The target is the HTH-type transcriptional repressor of iron proteins A from Burkholderiales, possibly a single domain of it.

Target sequence: MPITSAIPLEFQAHDRPVDALAKDYPDGHVVRPHSHRRAQLMYASAGILEVRTDTSFWVIPPQRALWIPANVTHEVRMRGKVEMRTVYVDVERLGMAAPDVPVVIRVSALLRELILRAMSLPPDWAPRGKDALVIALLLEEVEWKSDSPLHLQVPRDARLRKIFDTYLTTPADPRSLQDWAVEVGASSRTLERRFMTEFGLPFREWRQQMRLLGALPLLGAGRPITQVALEVGYDTPSAFSTMFRRFMGVTPSEYLTRARGPE

Starting nanobody binder, numbered sequentially rather than by an antibody scheme: QVQLVESGGGLVQAGGSLRLSCTASGYTSNILFMAWYRQAPGKERELVAAITRRGLTVYADSVKGRFTISRDNTKNTVSLQMDSLKPEDTAVYYCNALVRRGSSSKLDPFWGQGTQVTVSS

All structures and outcomes here come from computational predictions assessed at the interface, not from measurements.

## Variant 1: Leu56→Tyr and Ser105→Ala

The binder's Leu56, in the CDR2 loop, rests against target Leu139, while Ser105 in CDR3 meets target Ala109 and Glu113. With tyrosine and alanine in their places, the modelled interface improves, and this variant becomes the working design.

Tyr56 keeps Leu139 and also reaches target Glu140, while Ala105 retains both of serine's partners. The ring probably covers more surface, and the serine hydroxyl seems dispensable, but neither edit can be credited alone.

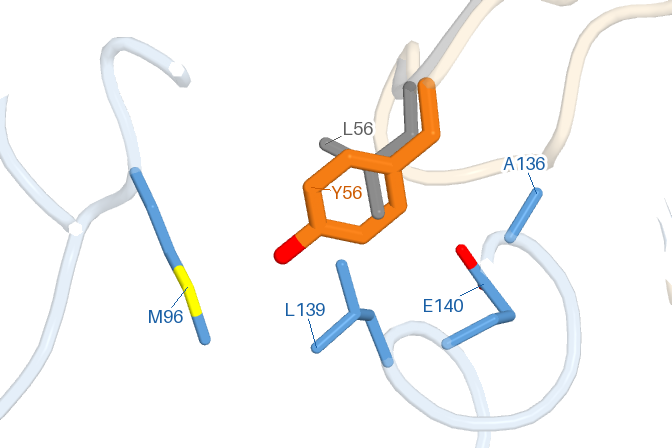
Leu56→Tyr beside target Met96, Ala136, Leu139 and Glu140, with the old side chain gray, the new one orange and target residues blue. The close-ups each come from a single predicted structure, whose polar contacts are dashed; the text counts only contacts that most of the models share.

## Variant 2: Arg54→Lys and Ser104→Thr

Arg54 in CDR2 lies against target Glu140 and hydrogen-bonds to the target backbone at Leu139, Glu140 and Val142. Ser104 in CDR3 only grazes target Ala109 and Leu110. Replacing them gives a predicted gain, and both edits are carried forward.

Lys54 keeps the bonds to Glu140 and Val142 but drops the one to Leu139, and Thr104 remains peripheral. Binder Asp61 also loses its packing against target Arg128. These contacts do not explain the gain.

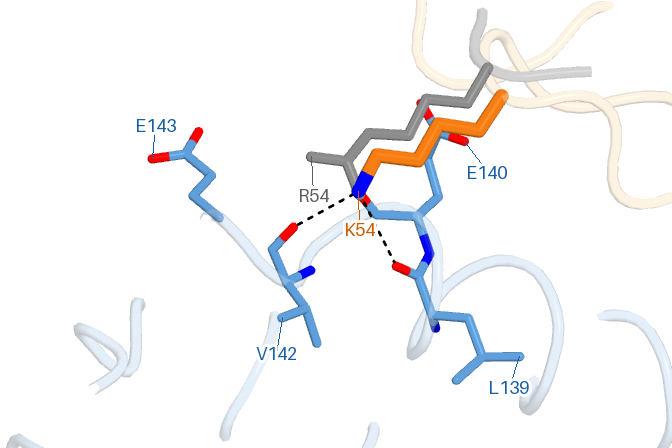
Arg54→Lys with target Leu139, Glu140, Val142 and Glu143.

## Variant 3: Arg53→Ala

This edit removes a long, positive CDR2 side chain that just brushes target Glu140. The modelled interface holds about level, and the working design keeps Arg53.

Ala53 is similarly marginal, while binder Asp61 and Lys64 sit closer to target Arg128. Being near an opposite charge apparently does not make this arginine important.

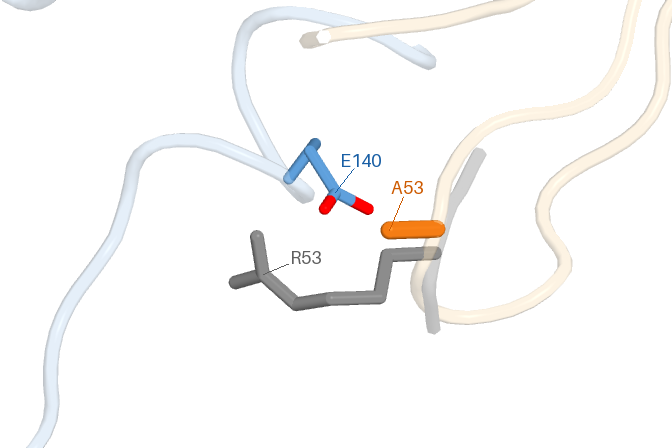
Arg53→Ala near target Glu140.

## Variant 4: Val58→Gln and Arg100→Lys

Val58 in CDR2 sits on target Ala132 and Leu133, and Arg100 in CDR3 forms a salt bridge with target Glu141. Editing both brings a large predicted loss, so neither edit is kept.

The model cannot place this binder reliably, leaving no new contacts to interpret. Glutamine may be too polar for valine's patch, or lysine may reach Glu141 less well.

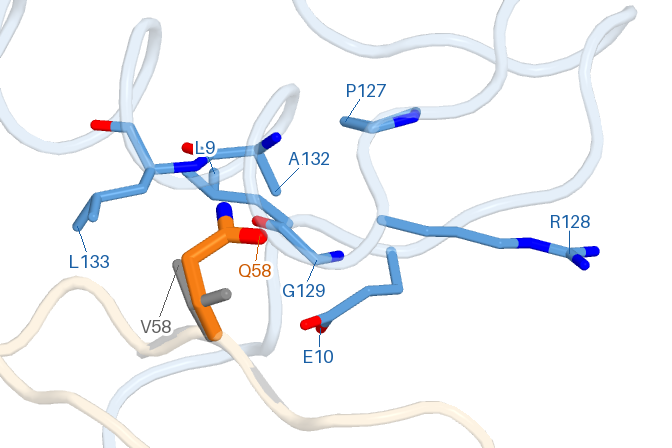
Val58→Gln, laid onto the working design's pose, near target Arg128, Gly129, Ala132 and Leu133.

## Variant 5: Phe33→Leu

The ring of Phe33 in CDR1 contacts target Leu133 and Leu137. With leucine there, the nanobody is more likely to bind, by the model, and the edit joins the working design.

Leu33 retains only Leu137, and the binder shifts on the target. A smaller hydrophobic side chain may let the surrounding surfaces settle together, which would make the lost contact worth giving up.

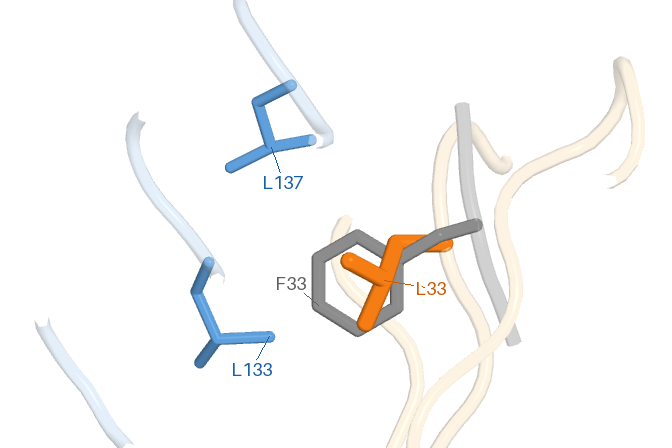
Phe33→Leu beside target Leu133 and Leu137.

## Variant 6: Leu32→Tyr and Ala105→His

Leu32 in CDR1 now skims target Leu110, Leu137, Glu140 and Glu141, while binder Ala105 lies against target Ala109 and Glu113. When both become aromatic, the modelled interface deteriorates, and the working design stands.

Tyr32 contacts Glu140 and Glu141, hydrogen-bonding to the latter, and His105 keeps alanine's partners. Other polar contacts appear, including a salt bridge from binder Arg53 to Glu140, but binder Tyr56 loses its packing there. The extra bulk may disturb the existing fit more than the new bonds repay.

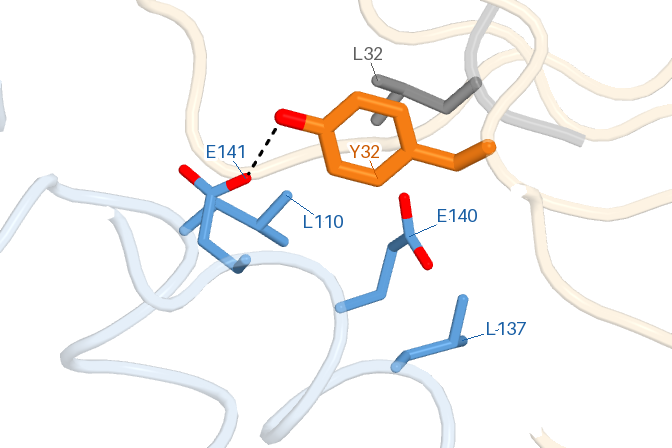
Leu32→Tyr among target Leu110, Leu137, Glu140 and Glu141.

## Variant 7: Arg100→Leu and Leu107→Thr

Both edits fall in CDR3, where Arg100 pairs with target Glu141 and Leu107 leans on target Leu110. The predicted loss is large, and the pair is set aside.

Leu100 finds Leu110 but cannot form the salt bridge, and Thr107 has no lasting partner. Binder Lys54, Tyr56 and Ala105 also lose contacts, although Leu32 and Leu33 gain some. The added hydrophobic packing seems a poor substitute for the original arrangement.

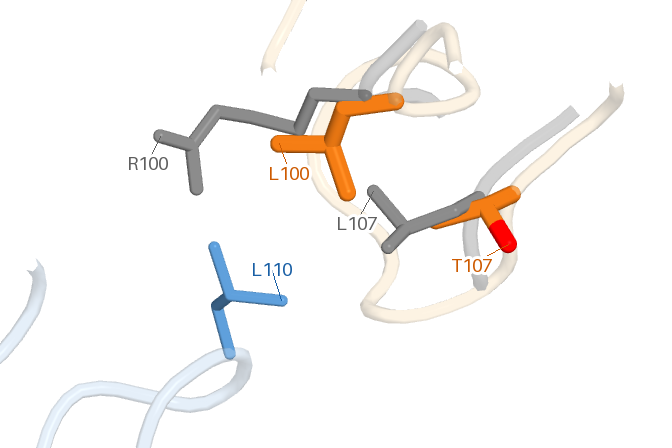
Arg100→Leu and Leu107→Thr near target Leu110, with the earlier binder laid onto the new pose.

## Variant 8: Tyr56→His and Val58→Ile

In the working design's CDR2, Tyr56 covers target Met96, Ala136, Leu139 and Glu140, and Val58 touches target Arg128, Ala132 and Leu133. The edited nanobody is far less likely to bind, by the model, and is not adopted.

Ile58 keeps valine's partners, whereas His56 scarcely reaches Ala136. The smaller, more polar ring is the likelier cause, though isoleucine's extra bulk cannot be excluded.

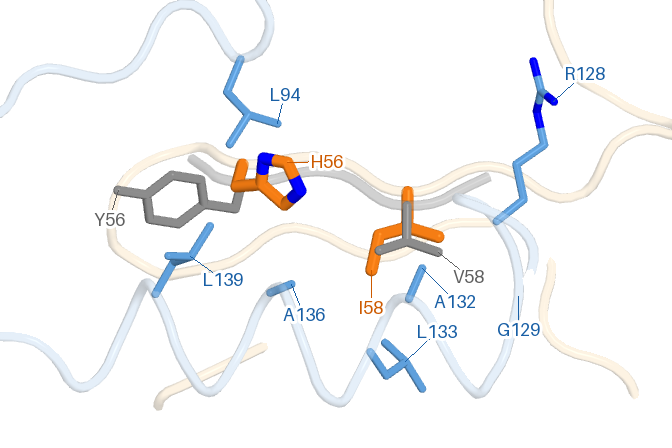
Tyr56→His and Val58→Ile with target Arg128, Ala132, Leu133, Ala136 and Leu139.

## Variant 9: Tyr59→Asn

Tyr59 in CDR2 makes only glancing contact with target Arg128 and Gly129. Asparagine leaves the prediction essentially unchanged, so tyrosine stays.

Asn59 touches and hydrogen-bonds to target Glu10. Binder Gly55 and Tyr56 pick up target Ile7, and binder Leu32 meets target Leu137. These additions bring no clear benefit, perhaps partly because exposed hydrogen bonds merely replace bonds to water.

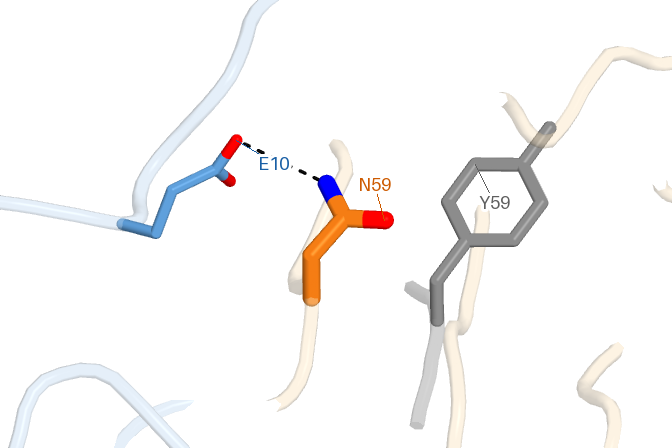
Tyr59→Asn beside target Glu10.

## Variant 10: Leu32→Phe and Arg100→Pro

Binder Leu32 sits loosely by target Leu110, Leu137, Glu140 and Glu141, and binder Arg100 supplies the salt bridge to Glu141. Changing them produces a predicted loss, and neither edit is retained.

Phe32 settles against Leu110, Glu140 and Glu141, but Pro100 makes no consistent contact. Losing the charge pair, or constraining CDR3 with proline, may outweigh that packing. An aromatic residue at 32 could also be unhelpful in itself.

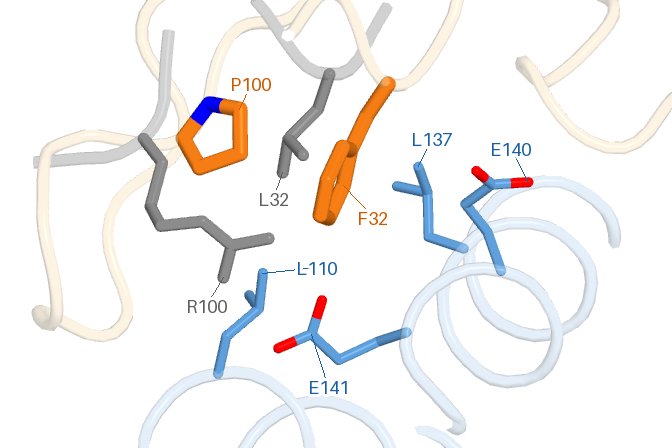
Leu32→Phe and Arg100→Pro with target Leu110, Leu137, Glu140 and Glu141.

## Variant 11: Ala105→Asp and Leu107→Asp

These edits put negative charges into CDR3, where Ala105 meets target Ala109 and Glu113, and Leu107 meets target Leu110. The modelled interface deteriorates sharply, and the working design is unchanged.

Neither aspartate holds on to the target, and new contacts between CDR2 and target Ile7 do not compensate. Carboxylates are costly to bury against nonpolar side chains, and Glu113 probably repels them as well.

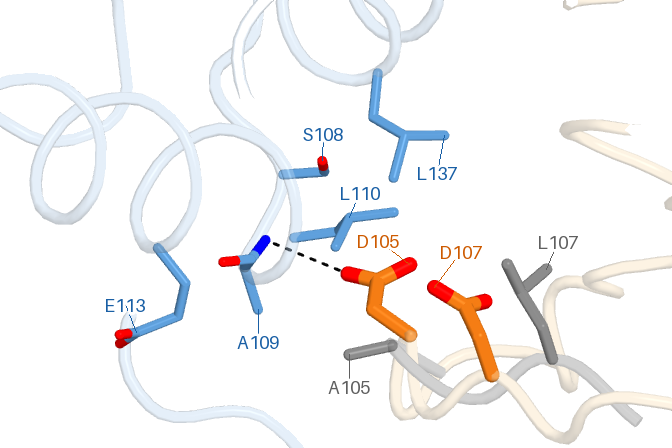
Ala105→Asp and Leu107→Asp near target Ala109, Leu110, Glu113 and Leu137.

## Variant 12: Tyr59→Val

A small, branched side chain replaces binder Tyr59, which lies at the fringe of target Arg128 and Gly129. There is no clear predicted gain or loss, and the edit is not carried forward.

Val59 has no persistent target contact. Since tyrosine, asparagine and valine fare alike, this position probably contributes little.

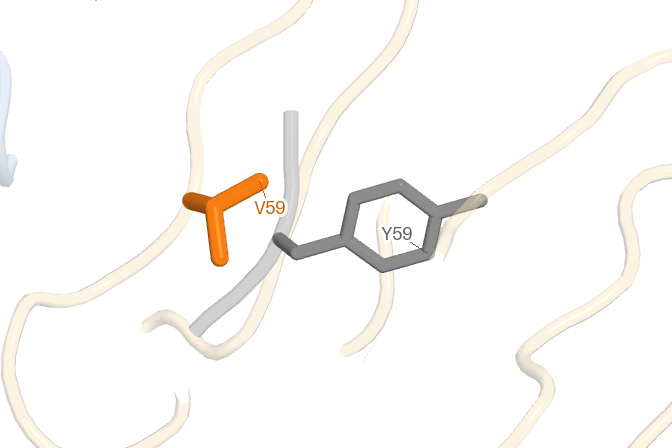
Tyr59→Val, with no target residue close enough to be drawn.

## Variant 13: Lys54→Leu and Tyr56→Leu

In CDR2, Lys54 bonds to the backbone of target Glu140 and Val142, and Tyr56 spans target Met96, Ala136, Leu139 and Glu140. Two leucines make the nanobody less likely to bind, by the model, so both are dropped.

Leu54 still touches Glu140 and bonds to it through its own backbone, but its side chain cannot donate hydrogen bonds to the target's backbone. Leu56 reaches only Leu139. Either reduction could account for the result.

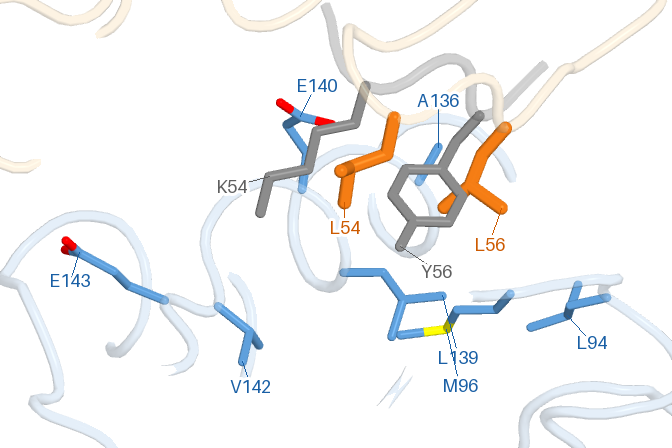
Lys54→Leu and Tyr56→Leu with target Met96, Ala136, Leu139, Glu140 and Val142.

## Variant 14: Val58→Asp

Binder Val58, nestled against target Arg128, Ala132 and Leu133, becomes an acid of similar size. A large predicted loss follows, and valine remains in the working design.

Asp58 keeps only Ala132 and forms no salt bridge with Arg128. This single edit isolates the position and suggests that it needs nonpolar packing, despite the positive charge nearby.

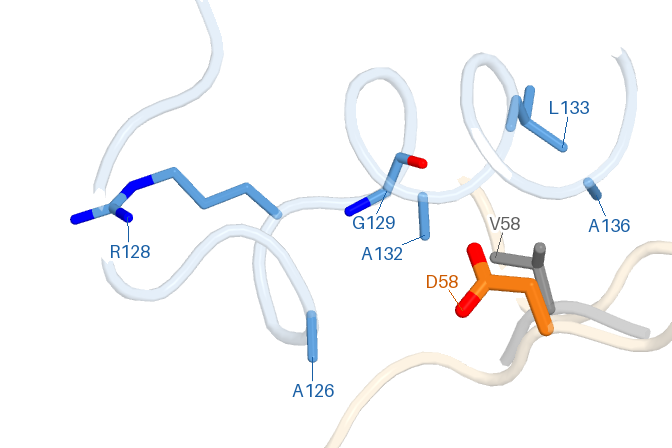
Val58→Asp among target Arg128, Gly129, Ala132 and Leu133.

## Variant 15: Leu33→Trp and Lys54→His

Leu33 in CDR1 rests on target Leu137, and Lys54 in CDR2 hydrogen-bonds to target Glu140 and Val142. With tryptophan and histidine, the model finds binding far less likely, and the edits are discarded.

No dependable pose emerges, so the cause is uncertain. Crowding by tryptophan would fit the earlier preference for leucine over phenylalanine, but histidine may also be unable to reproduce lysine's bonds.

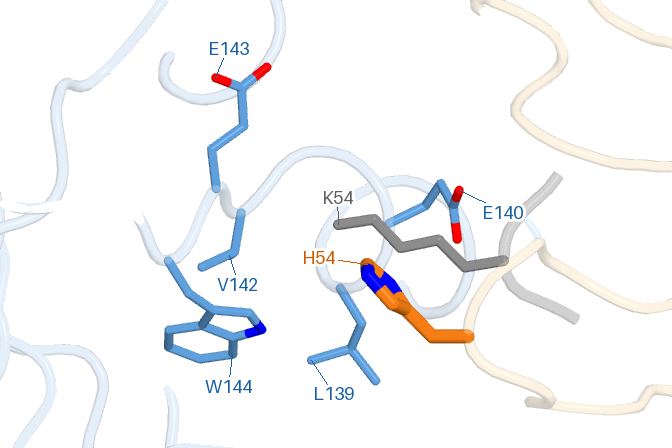
Lys54→His near target Leu139, Glu140, Val142, Glu143 and Trp144.

## Variant 16: Thr52→His

Thr52 in CDR2 fits against target Ala136 and Glu140 and hydrogen-bonds to the latter. Histidine causes a large predicted loss, so threonine is kept.

The model again fails to settle on a placement. The ring is probably too large for a site where threonine supplies both a close fit and a hydroxyl.

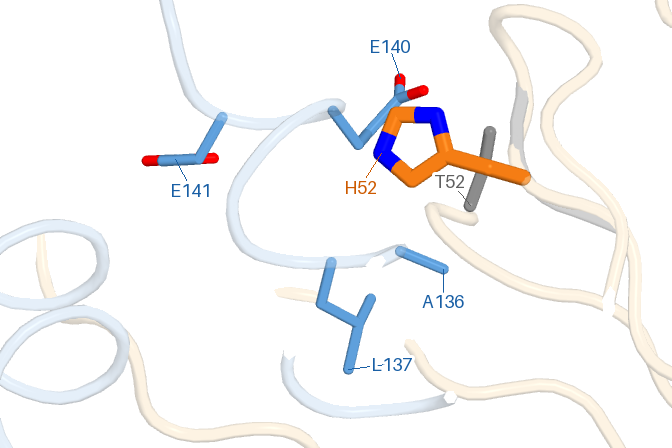
Thr52→His, laid onto the working design's pose, with target Ala136, Leu137, Glu140 and Glu141.

## What the predictions favor

The best design overall is variant 5, which carries Phe33→Leu, Arg54→Lys, Leu56→Tyr, Ser104→Thr and Ser105→Ala. Its interface is confidently modelled and represents a large predicted gain over the start.

Final sequence: QVQLVESGGGLVQAGGSLRLSCTASGYTSNILLMAWYRQAPGKERELVAAITRKGYTVYADSVKGRFTISRDNTKNTVSLQMDSLKPEDTAVYYCNALVRRGSTAKLDPFWGQGTQVTVSS

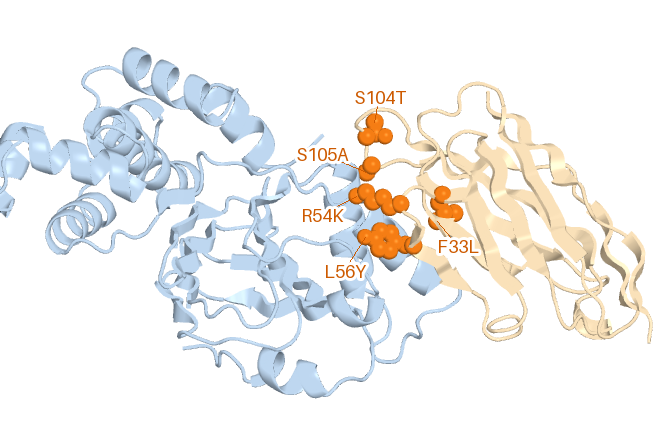
The final complex, with the target pale blue, the binder pale orange and side chains that differ from the start as orange spheres.

The predictions favor a binder that covers the nonpolar helical face formed by target Ala132, Leu133, Ala136, Leu137 and Leu139, while offering polar partners to Glu140 and Glu141. CDR2 carries much of this. It does best with a small hydrogen-bonding threonine at 52, a long donor such as lysine at 54, a broad tyrosine ring at 56 and a compact, nonpolar valine at 58. In CDR1, leucine is preferred to phenylalanine at 33. Single edits support the choices at 33, 52 and 58, while the other preferences are inferred from pairs.

In CDR3, the favored arrangement pairs Arg100 with target Glu141, places a small Ala105 against target Ala109 and Glu113, and sets hydrophobic Leu107 on target Leu110. Framework Leu47 contacts target Gly129 and Leu133, and framework Asp61 pairs with target Arg128, though neither is varied here. Binder positions 53 and 59 tolerate the replacements tried.

The predictions argue against acids at binder position 58 or at 105 and 107 together, against bulky rings at 33 and 52, and against giving up Tyr56 or the Arg100 salt bridge. They also give no support to enlarging a side chain such as Leu32 simply to add contacts.